Scientist: The target is a DUF3052 domain-containing protein from Kutzneria sp., and the binder is a nanobody.

Target sequence: MEPSGRRKLCSDTKVFAGADVVLAFYRRHADLSDDVTTLVSGLAVTSSLWVCWPRRAGGHRSDITDNLLRELLLPTGLVDVKVAALSQDWSGLKFMWRKELRHLRV

Starting nanobody: QVQLQESGGGLVQAGGSLRLSCAASGNIFNVYLMGWYRQAPGKERELVAGIVGGSIPLYADSVKGRFTISRDNAKNTVYLQMNSLKPEDTAVYYCAVHSLDKARGWETLIYWGQGTQVTVSS

Predicted complex (target, then binder):
């Protein structure tokens, strides 16, 4: 499903932005690293960001792990709040702005 | 260790301006926020402006449009330009750095400056 406001960040990347949720799919560490600033600066303080990568239990390989996501995103002011298998093929880690930042505005 | 050196406070008439500076030194790793808190008498310390992710400015509603936060990456210094000051902006202003201790499960460590008084007379 493709929400309104779709944004193209990298050629190999799919990002879907809704009113409350951004879904961002990455296969490669380098593509995610290139997009971090754009993902964070575009994320409303009340919204959540799911960063998704190929699921190893589904038979996929990726240089993205949950630890890599934390290394890239925790220094931005986001915090991970939930991990899930979004499908047989995709893992996801949900990020939100830290509580102390949610009352601030761009 | 991180050390914060603040400057720029003082007494100013309502409608005036002040510019605060905070120079950070030491081993600064995994910082998610550099910014300014303030604490008025009888009130809790509140975050009023910060730069997150090294580049994204955020403001409390009470100061947005009047205060501007910026940074000088080469000097590891953050500035708070305070315009259109009001008596209710009177407070001790504290520079703060929020860092993450990766080895301790991404635990937050907050470093504080000594504080600088801002007094806005009517």
């Amino acid at each position: 499903m493709e929400p309104s406001g779709r944004r193209k960040l990298c050629s190999d990347t799919k990002v879907f932005a809704g009113a409350d949720v951004v879904l961002a799919f990455y296969r490669r560490h380098a593509d995610l690293s290139d997009d971090v600033t754009t993902l964070v600066s575009g994320l409303a303080v009340t919204s959540s960001l799911w960063v998704c990568w190929p699921r190893r239990a589904g038979g996929h390989r990726s240089d993205i792990t949950d630890n890599l996501l934390r290394e890239l995103l925790l220094p931005t002011g986001l915090v991970d709040v939930k991990v899930a298998a979004l499908s047989q093929d995709w893992s996801g880690l949900k990020f939100m702005w830290r509580k102390e930042l949610r009352h601030l505005r761009v | 260790q991180v050390q914060l050196q603040e400057s720029g406070g003082g007494l100013v008439q309502a409608g005036g301006s002040l510019r605060l500076s905070c120079a950070a030194s030491g081993n600064i790793f995994n910082v998610y926020l550099m910014g300014w808190y303030r604490q008025a008498p009888g009130k809790e310390r509140e975050l009023v402006a910060g730069i997150v992710g090294g580049s994204i400015p955020l403001y409390a509603d009470s100061v947005k449009g009047r205060f501007t936060i910026s940074r000088d990456n080469a000097k590891n210094t953050v500035y708070l330009q305070m315009n259109s000051l009001k008596p209710e902006d009177t407070a001790v202003y504290y520079c703060a750095v929020h860092s993450l201790d990766k080895a301790r499960g991404w635990e937050t460590l907050i470093y504080w400056g000594q504080g600088t008084q801002v007094t806005v007379s009517s």

Where does the nanobody sit?

Colleague: On a site made of helices, a strand and loops, including the target's C-terminal tail. The binder's CDR1 lies by target Pro75 and Glu100, CDR2 stretches from target Val40 across Trp97 to the tail, and CDR3 meets the helix carrying target Glu71 and Leu74. Numbering is sequential along each chain and follows no antibody scheme. The structures and every shift in binding are computed, with no measurement to confirm them.

Scientist: What happens in the first round, with S55F and P57A in CDR2?

Colleague: The pair gives a predicted gain and becomes the running best. Binder Ser55 only grazes target Thr37, whereas phenylalanine rests against both Thr37 and Val40. Binder position 57 skims the tail either way, and neighboring Ile56 loses contact with target Ser41. The ring's added nonpolar contact is the likely benefit, though the changes come together.

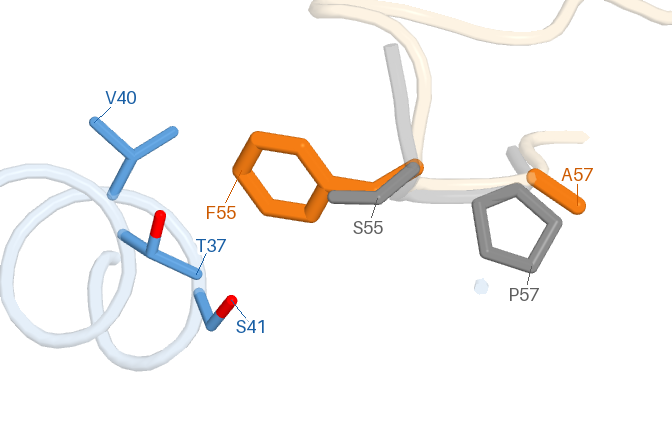
S55F and P57A, with old side chains in gray, new ones in orange, and target Thr37, Val40 and Ser41 in blue. The close-ups each come from a single predicted structure, whose polar contacts are dashed; some don't hold up in repeat predictions, and the text doesn't count them.

Scientist: How about Y32R with L33V, in CDR1?

Colleague: That scores far below the running best. Binder Tyr32 lies against target Pro75, Gly77 and Arg98 and hydrogen-bonds to Glu100, while binder Leu33 meets target Leu101. The variant cannot be placed reliably on the target, so its contacts are unknown.

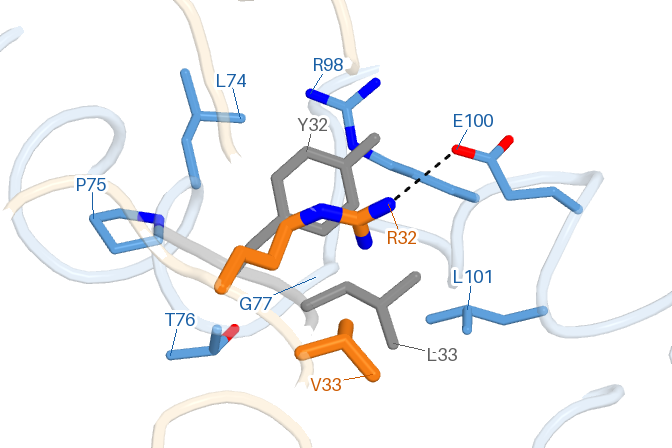
Y32R and L33V, with target Pro75, Gly77, Arg98, Glu100 and Leu101.

Scientist: And Y32N alone?

Colleague: It brings a large predicted loss. Asparagine still touches target Pro75 and hydrogen-bonds to Arg98 and the Leu74 backbone, but gives up Gly77 and the bond to Glu100. Binder Leu33 also leaves target Leu101. New contacts elsewhere do not compensate, which suggests that a small polar group cannot replace tyrosine's broad ring and far-reaching hydroxyl.

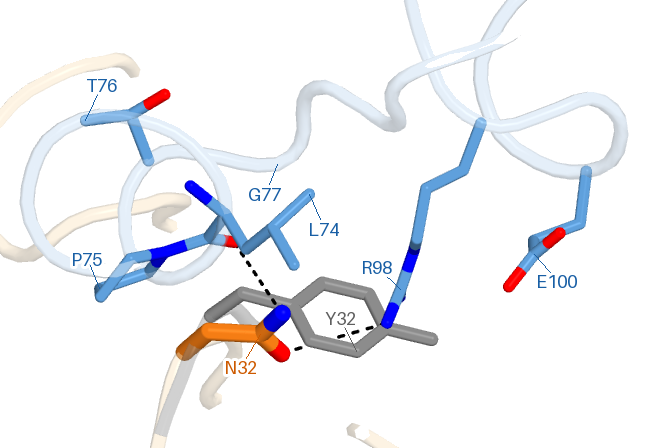
Y32N among target Leu74, Pro75, Gly77, Arg98 and Glu100.

Scientist: What does Y59W do in CDR2?

Colleague: It is computed to be unfavorable. Both residues hydrogen-bond to target Arg105, backbone to backbone. Elsewhere, binder Asp61 gains a salt bridge to that arginine, and binder Leu33 loses target Leu101. The bulkier ring may shift the binder, but its own contact doesn't explain the loss.

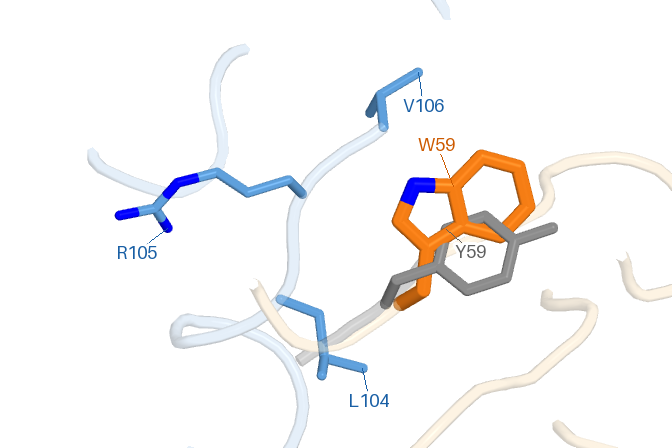
Y59W beside target Leu104, Arg105 and Val106.

Scientist: What about I56L, in the same loop?

Colleague: This change is predicted to be beneficial and is carried forward. Binder Ile56 contacts target Val40 and Trp97; leucine keeps Trp97 and trades Val40 for Ser41. The two side chains are equal in size, so moving the branch point probably improves the fit between helix and strand.

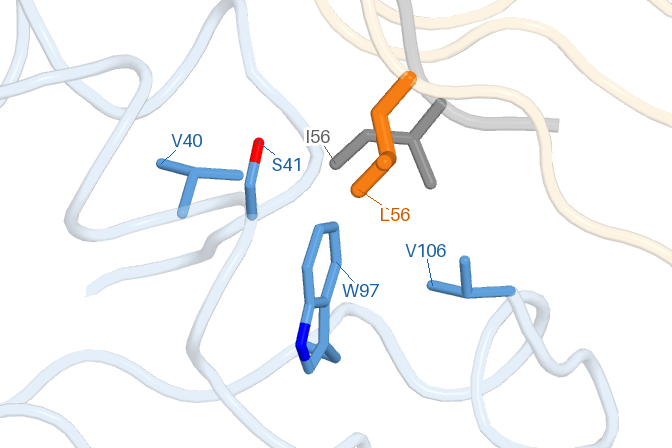
I56L with target Val40, Ser41, Trp97 and Val106.

Scientist: Suppose the serine returns, with F55S?

Colleague: That scores below the running best. The ring's contacts with target Thr37 and Val40 vanish, and serine finds no lasting partner. Binder Val52 and Leu56 also come away from target Trp97, although binder Leu58 picks up target Arg105. This isolates the value of binder Phe55, which may also help seat its neighbors.

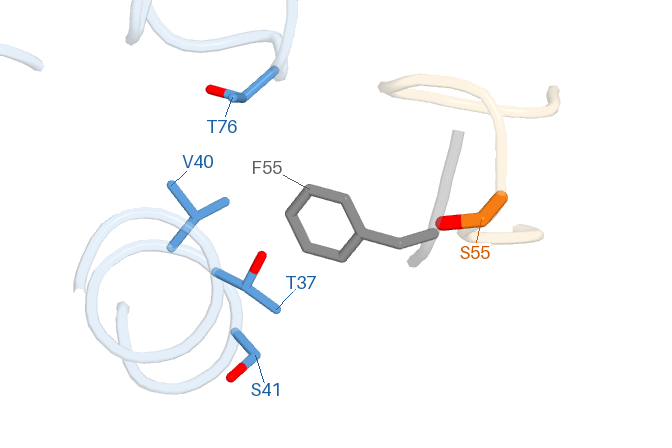
F55S near target Thr37, Val40, Ser41 and Thr76.

Scientist: How do F29D, F55V, L56I and A57P fare together?

Colleague: The combination is predicted to be deleterious. Binder Val55 fails to hold target Thr37 and Val40, and binder Ile56 keeps target Ser41 but loses Trp97. Binder position 29 has no stable contact in either form, and 57 stays marginal. The losses at 55 and 56 are the likely cause. Valine is nonpolar, but seems too short to stand in for phenylalanine.

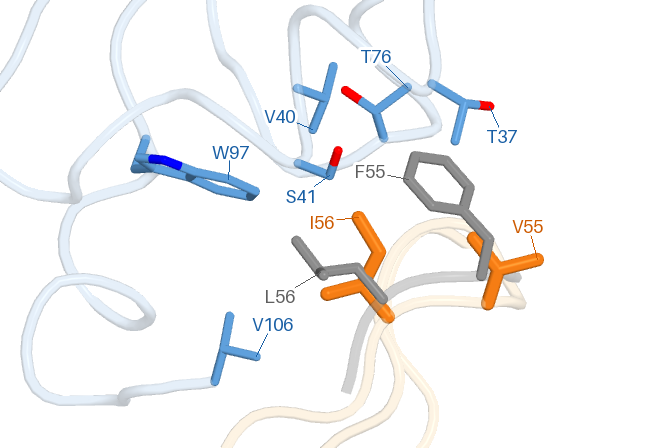
L56I and F55V with target Thr37, Val40, Ser41 and Trp97.

Scientist: What comes of Y32D with G53Y?

Colleague: A large predicted loss, with no trustworthy model of the complex. Aspartate removes the binder ring that lies on target Pro75 and could put a negative charge near Glu100. Binder Gly53, in CDR2, just brushes target Pro75 and Thr76, where tyrosine might not fit. Both explanations are conjecture.

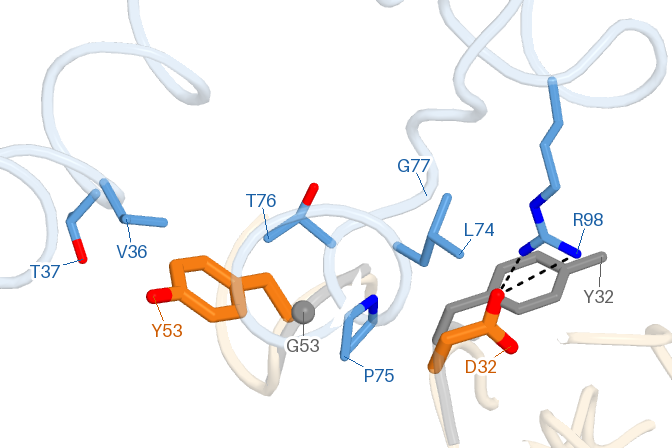
Y32D and G53Y around target Pro75, Thr76, Gly77 and Arg98.

Scientist: And the round with F29D, L58M, A103S and T108P?

Colleague: It scores above the running best, and all four changes are kept. In CDR2, binder Leu58 contacts target Leu104 and Val106; methionine holds both and adds Arg105. Binder Leu56 now reaches target Val106, and binder His98 gains a hydrogen bond to target Glu100. Binder positions 29 and 103 have no persistent contact before or after, and 108 only skims target Arg98. A flexible methionine following the tail is a plausible explanation, but no single change can take the credit.

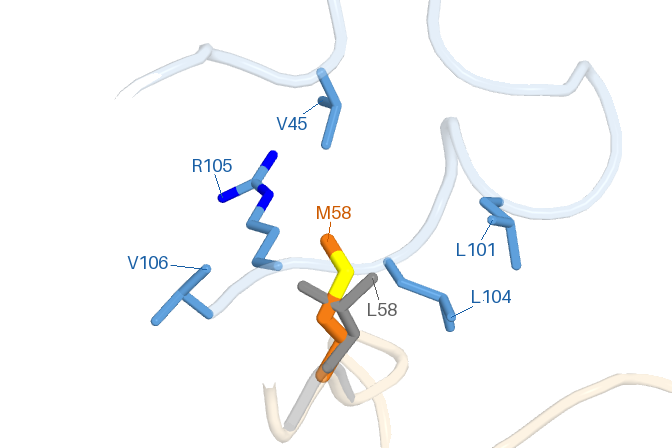
L58M with target Leu101, Leu104, Arg105 and Val106.

Scientist: What does Y59R do on that design?

Colleague: It is predicted to be neutral, so tyrosine stays. Arginine preserves the main-chain hydrogen bond with target Arg105, an interaction that needs no aromatic ring.

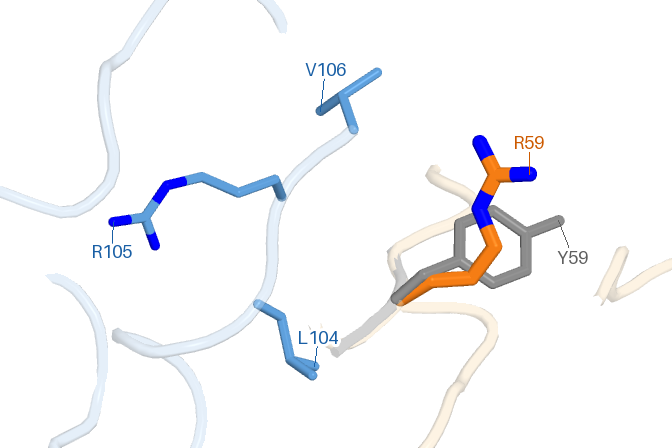
Y59R alongside target Leu104, Arg105 and Val106.

Scientist: And A57P by itself?

Colleague: It scores about level with the running best, which keeps alanine. Either residue makes only glancing contact with target Arg105 and Val106. That supports S55F as the source of the first round's predicted gain.

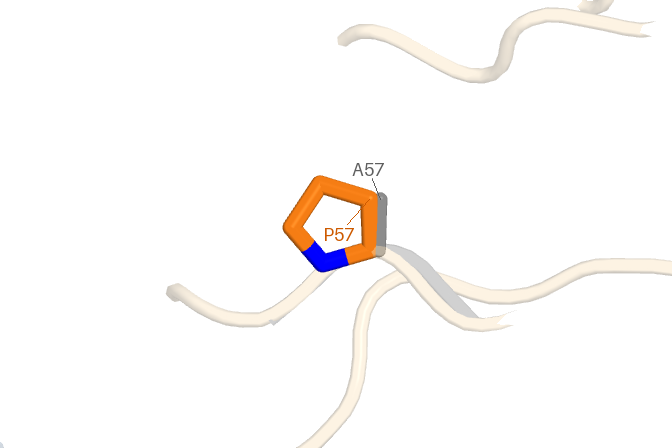
A57P, with no target residue close enough to be drawn.

Scientist: What about I110A in CDR3?

Colleague: There is no clear predicted gain or loss, and isoleucine remains. Neither side chain has a lasting contact with the target. Binder His98 loses its hydrogen bond and packing with target Glu100, so that pairing may contribute little.

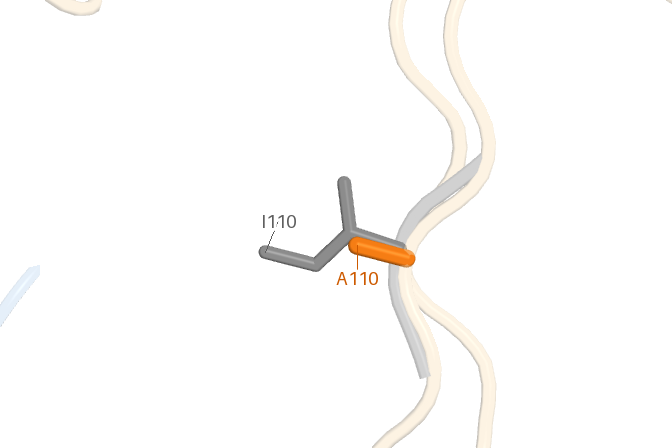
I110A, with no target residue near enough to show.

Scientist: How does V52T with H98Y turn out?

Colleague: The pair is computed to be unfavorable. Binder Val52 nestles against target Trp97 and Leu101, whereas threonine meets Thr76 instead. Binder Tyr98 touches target Glu100 without histidine's hydrogen bond. Binder Gly53 gains a backbone bond to target Pro75, but binder Phe55 leaves target Thr37 and Val40, and binder Tyr32 leaves target Gly77. A hydroxyl may suit the nonpolar patch poorly and displace CDR2, though the changes aren't separated.

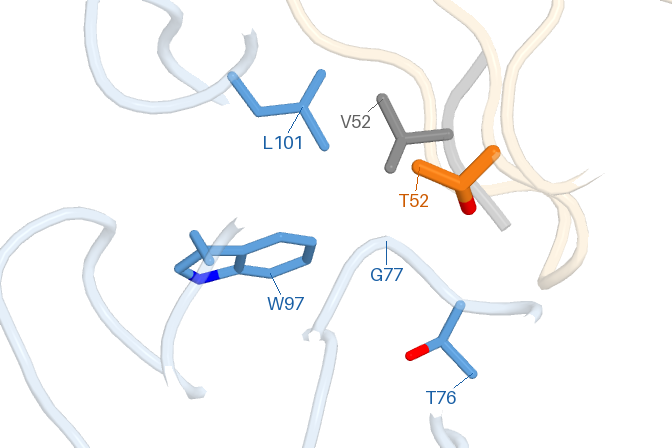
V52T with target Thr76, Gly77, Trp97 and Leu101.

Scientist: What if Y32D is paired with L100M?

Colleague: That is predicted to be strongly deleterious. Binder Asp32 keeps target Pro75 and forms a salt bridge with Arg98, but loses Gly77 and Glu100. In CDR3, binder Leu100 sits against target Leu74, while methionine only brushes Leu74 and Arg98. Other contacts rearrange, with binder Leu33 losing target Leu101 and binder Val52 losing target Trp97. Given Y32N, removing tyrosine is probably much of the cost, despite the new salt bridge.

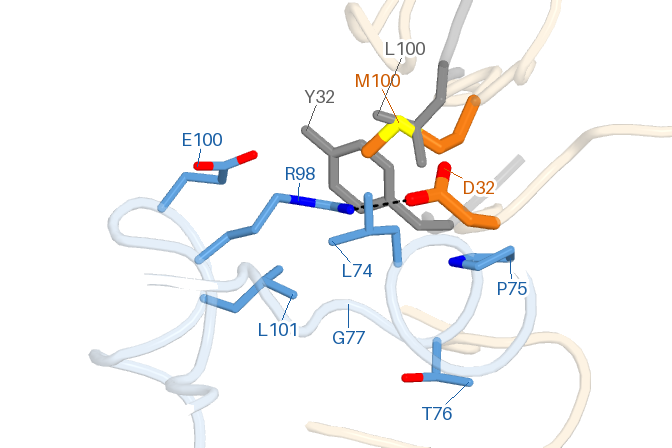
Y32D and L100M with target Leu74, Pro75, Arg98 and Glu100.

Scientist: And L56G together with K102N?

Colleague: They give a predicted loss. Glycine gives up binder Leu56's contacts with target Ser41, Trp97 and Val106. In CDR3, the shorter, uncharged asparagine loses binder Lys102's salt bridge to target Glu71. Either could matter, and a new contact between binder Leu100 and target Pro75 doesn't offset them.

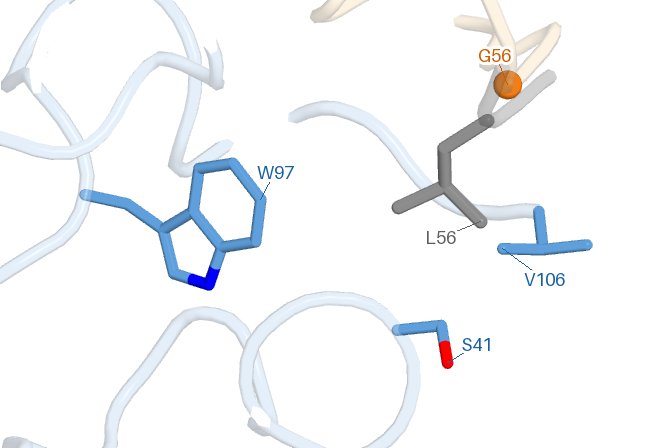
L56G near target Ser41, Trp97 and Val106.

Scientist: What happens with P108T, restoring the threonine?

Colleague: The change is predicted to be neutral, and proline is retained. Threonine hydrogen-bonds to target Arg98, which proline hardly reaches. A bond at the interface's edge may do little more than replace one with water.

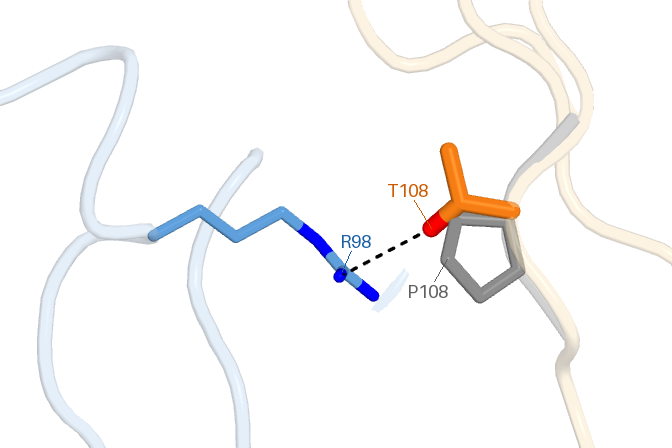
P108T beside target Arg98.

Scientist: How about L33R with Y59T?

Colleague: This pair scores far below the running best. Binder Arg33 keeps leucine's contact with target Leu101 and adds a salt bridge to Glu100, but binder Tyr32 loses its bond to that glutamate. Binder Val52 leaves target Trp97, and binder Met58 trades target Arg105 for Trp97. Binder Thr59 retains the backbone bond. Arginine may be competing with tyrosine for the glutamate, although a cost from threonine cannot be excluded.

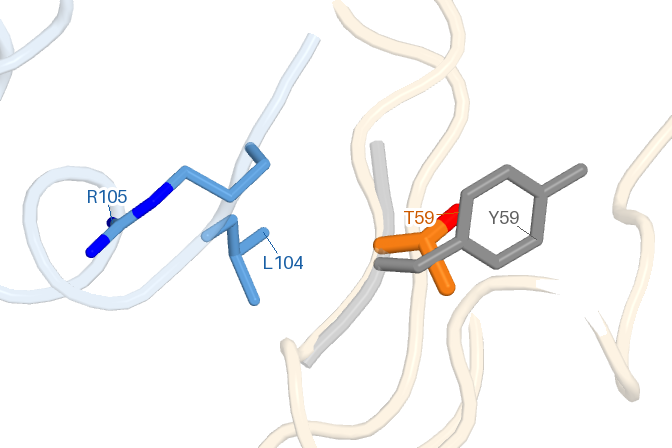
Y59T with target Leu104 and Arg105.

Scientist: And Y59V?

Colleague: It is computed to make little difference and is not adopted. Valine makes the same backbone bond to target Arg105 as tyrosine. Since valine resembles threonine in shape, this points toward L33R in the previous round, without proving it.

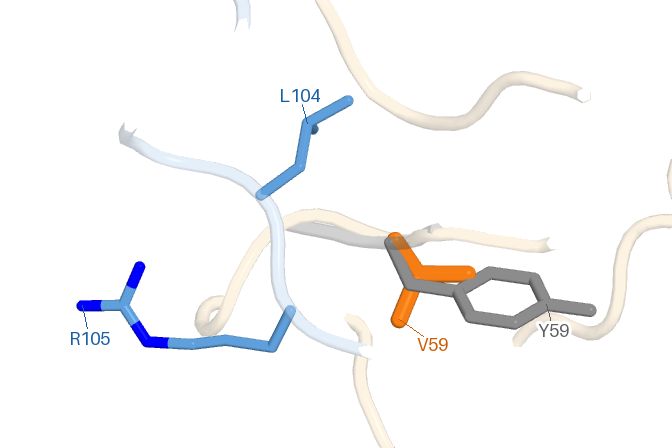
Y59V next to target Leu104 and Arg105.

Scientist: Which design comes out best overall?

Colleague: The one carrying F29D, S55F, I56L, P57A, L58M, A103S and T108P. It shows a large predicted gain over the start, and its interface is modelled with confidence.

Final sequence: QVQLQESGGGLVQAGGSLRLSCAASGNIDNVYLMGWYRQAPGKERELVAGIVGGFLAMYADSVKGRFTISRDNAKNTVYLQMNSLKPEDTAVYYCAVHSLDKSRGWEPLIYWGQGTQVTVSS

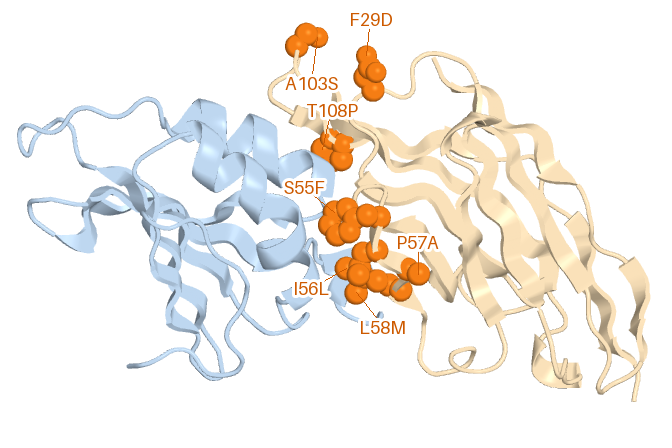
The whole final complex, with the target in pale blue, the binder in pale orange and side chains that differ from the start as orange spheres.

Scientist: So what does this target want from a binder?

Colleague: The predictions favor tyrosine at binder position 32, with its ring against target Pro75, Gly77 and Arg98 and a hydrogen bond to Glu100. They also favor a nonpolar CDR2 face: phenylalanine at 55 for target Thr37 and Val40, and leucine at 56 for target Ser41, Trp97 and Val106. Single changes support each of these choices.

The evidence for binder Leu33 and Val52 near target Leu101, binder Met58 along the tail, binder Leu100 on target Leu74 and binder Lys102 opposite target Glu71 comes only from combined changes. Binder positions 57, 108 and 110 tolerate the alternatives tried. Position 59 bonds through its backbone and accepts tyrosine, arginine or valine, though tryptophan is disfavored.

The predictions argue against replacing binder Tyr32 or shrinking Phe55 and, less directly, against stripping the side chain from 56 or putting charged or polar groups at 33 and 52. They favor preserving well-fitted packing over trading it for a new hydrogen bond or salt bridge.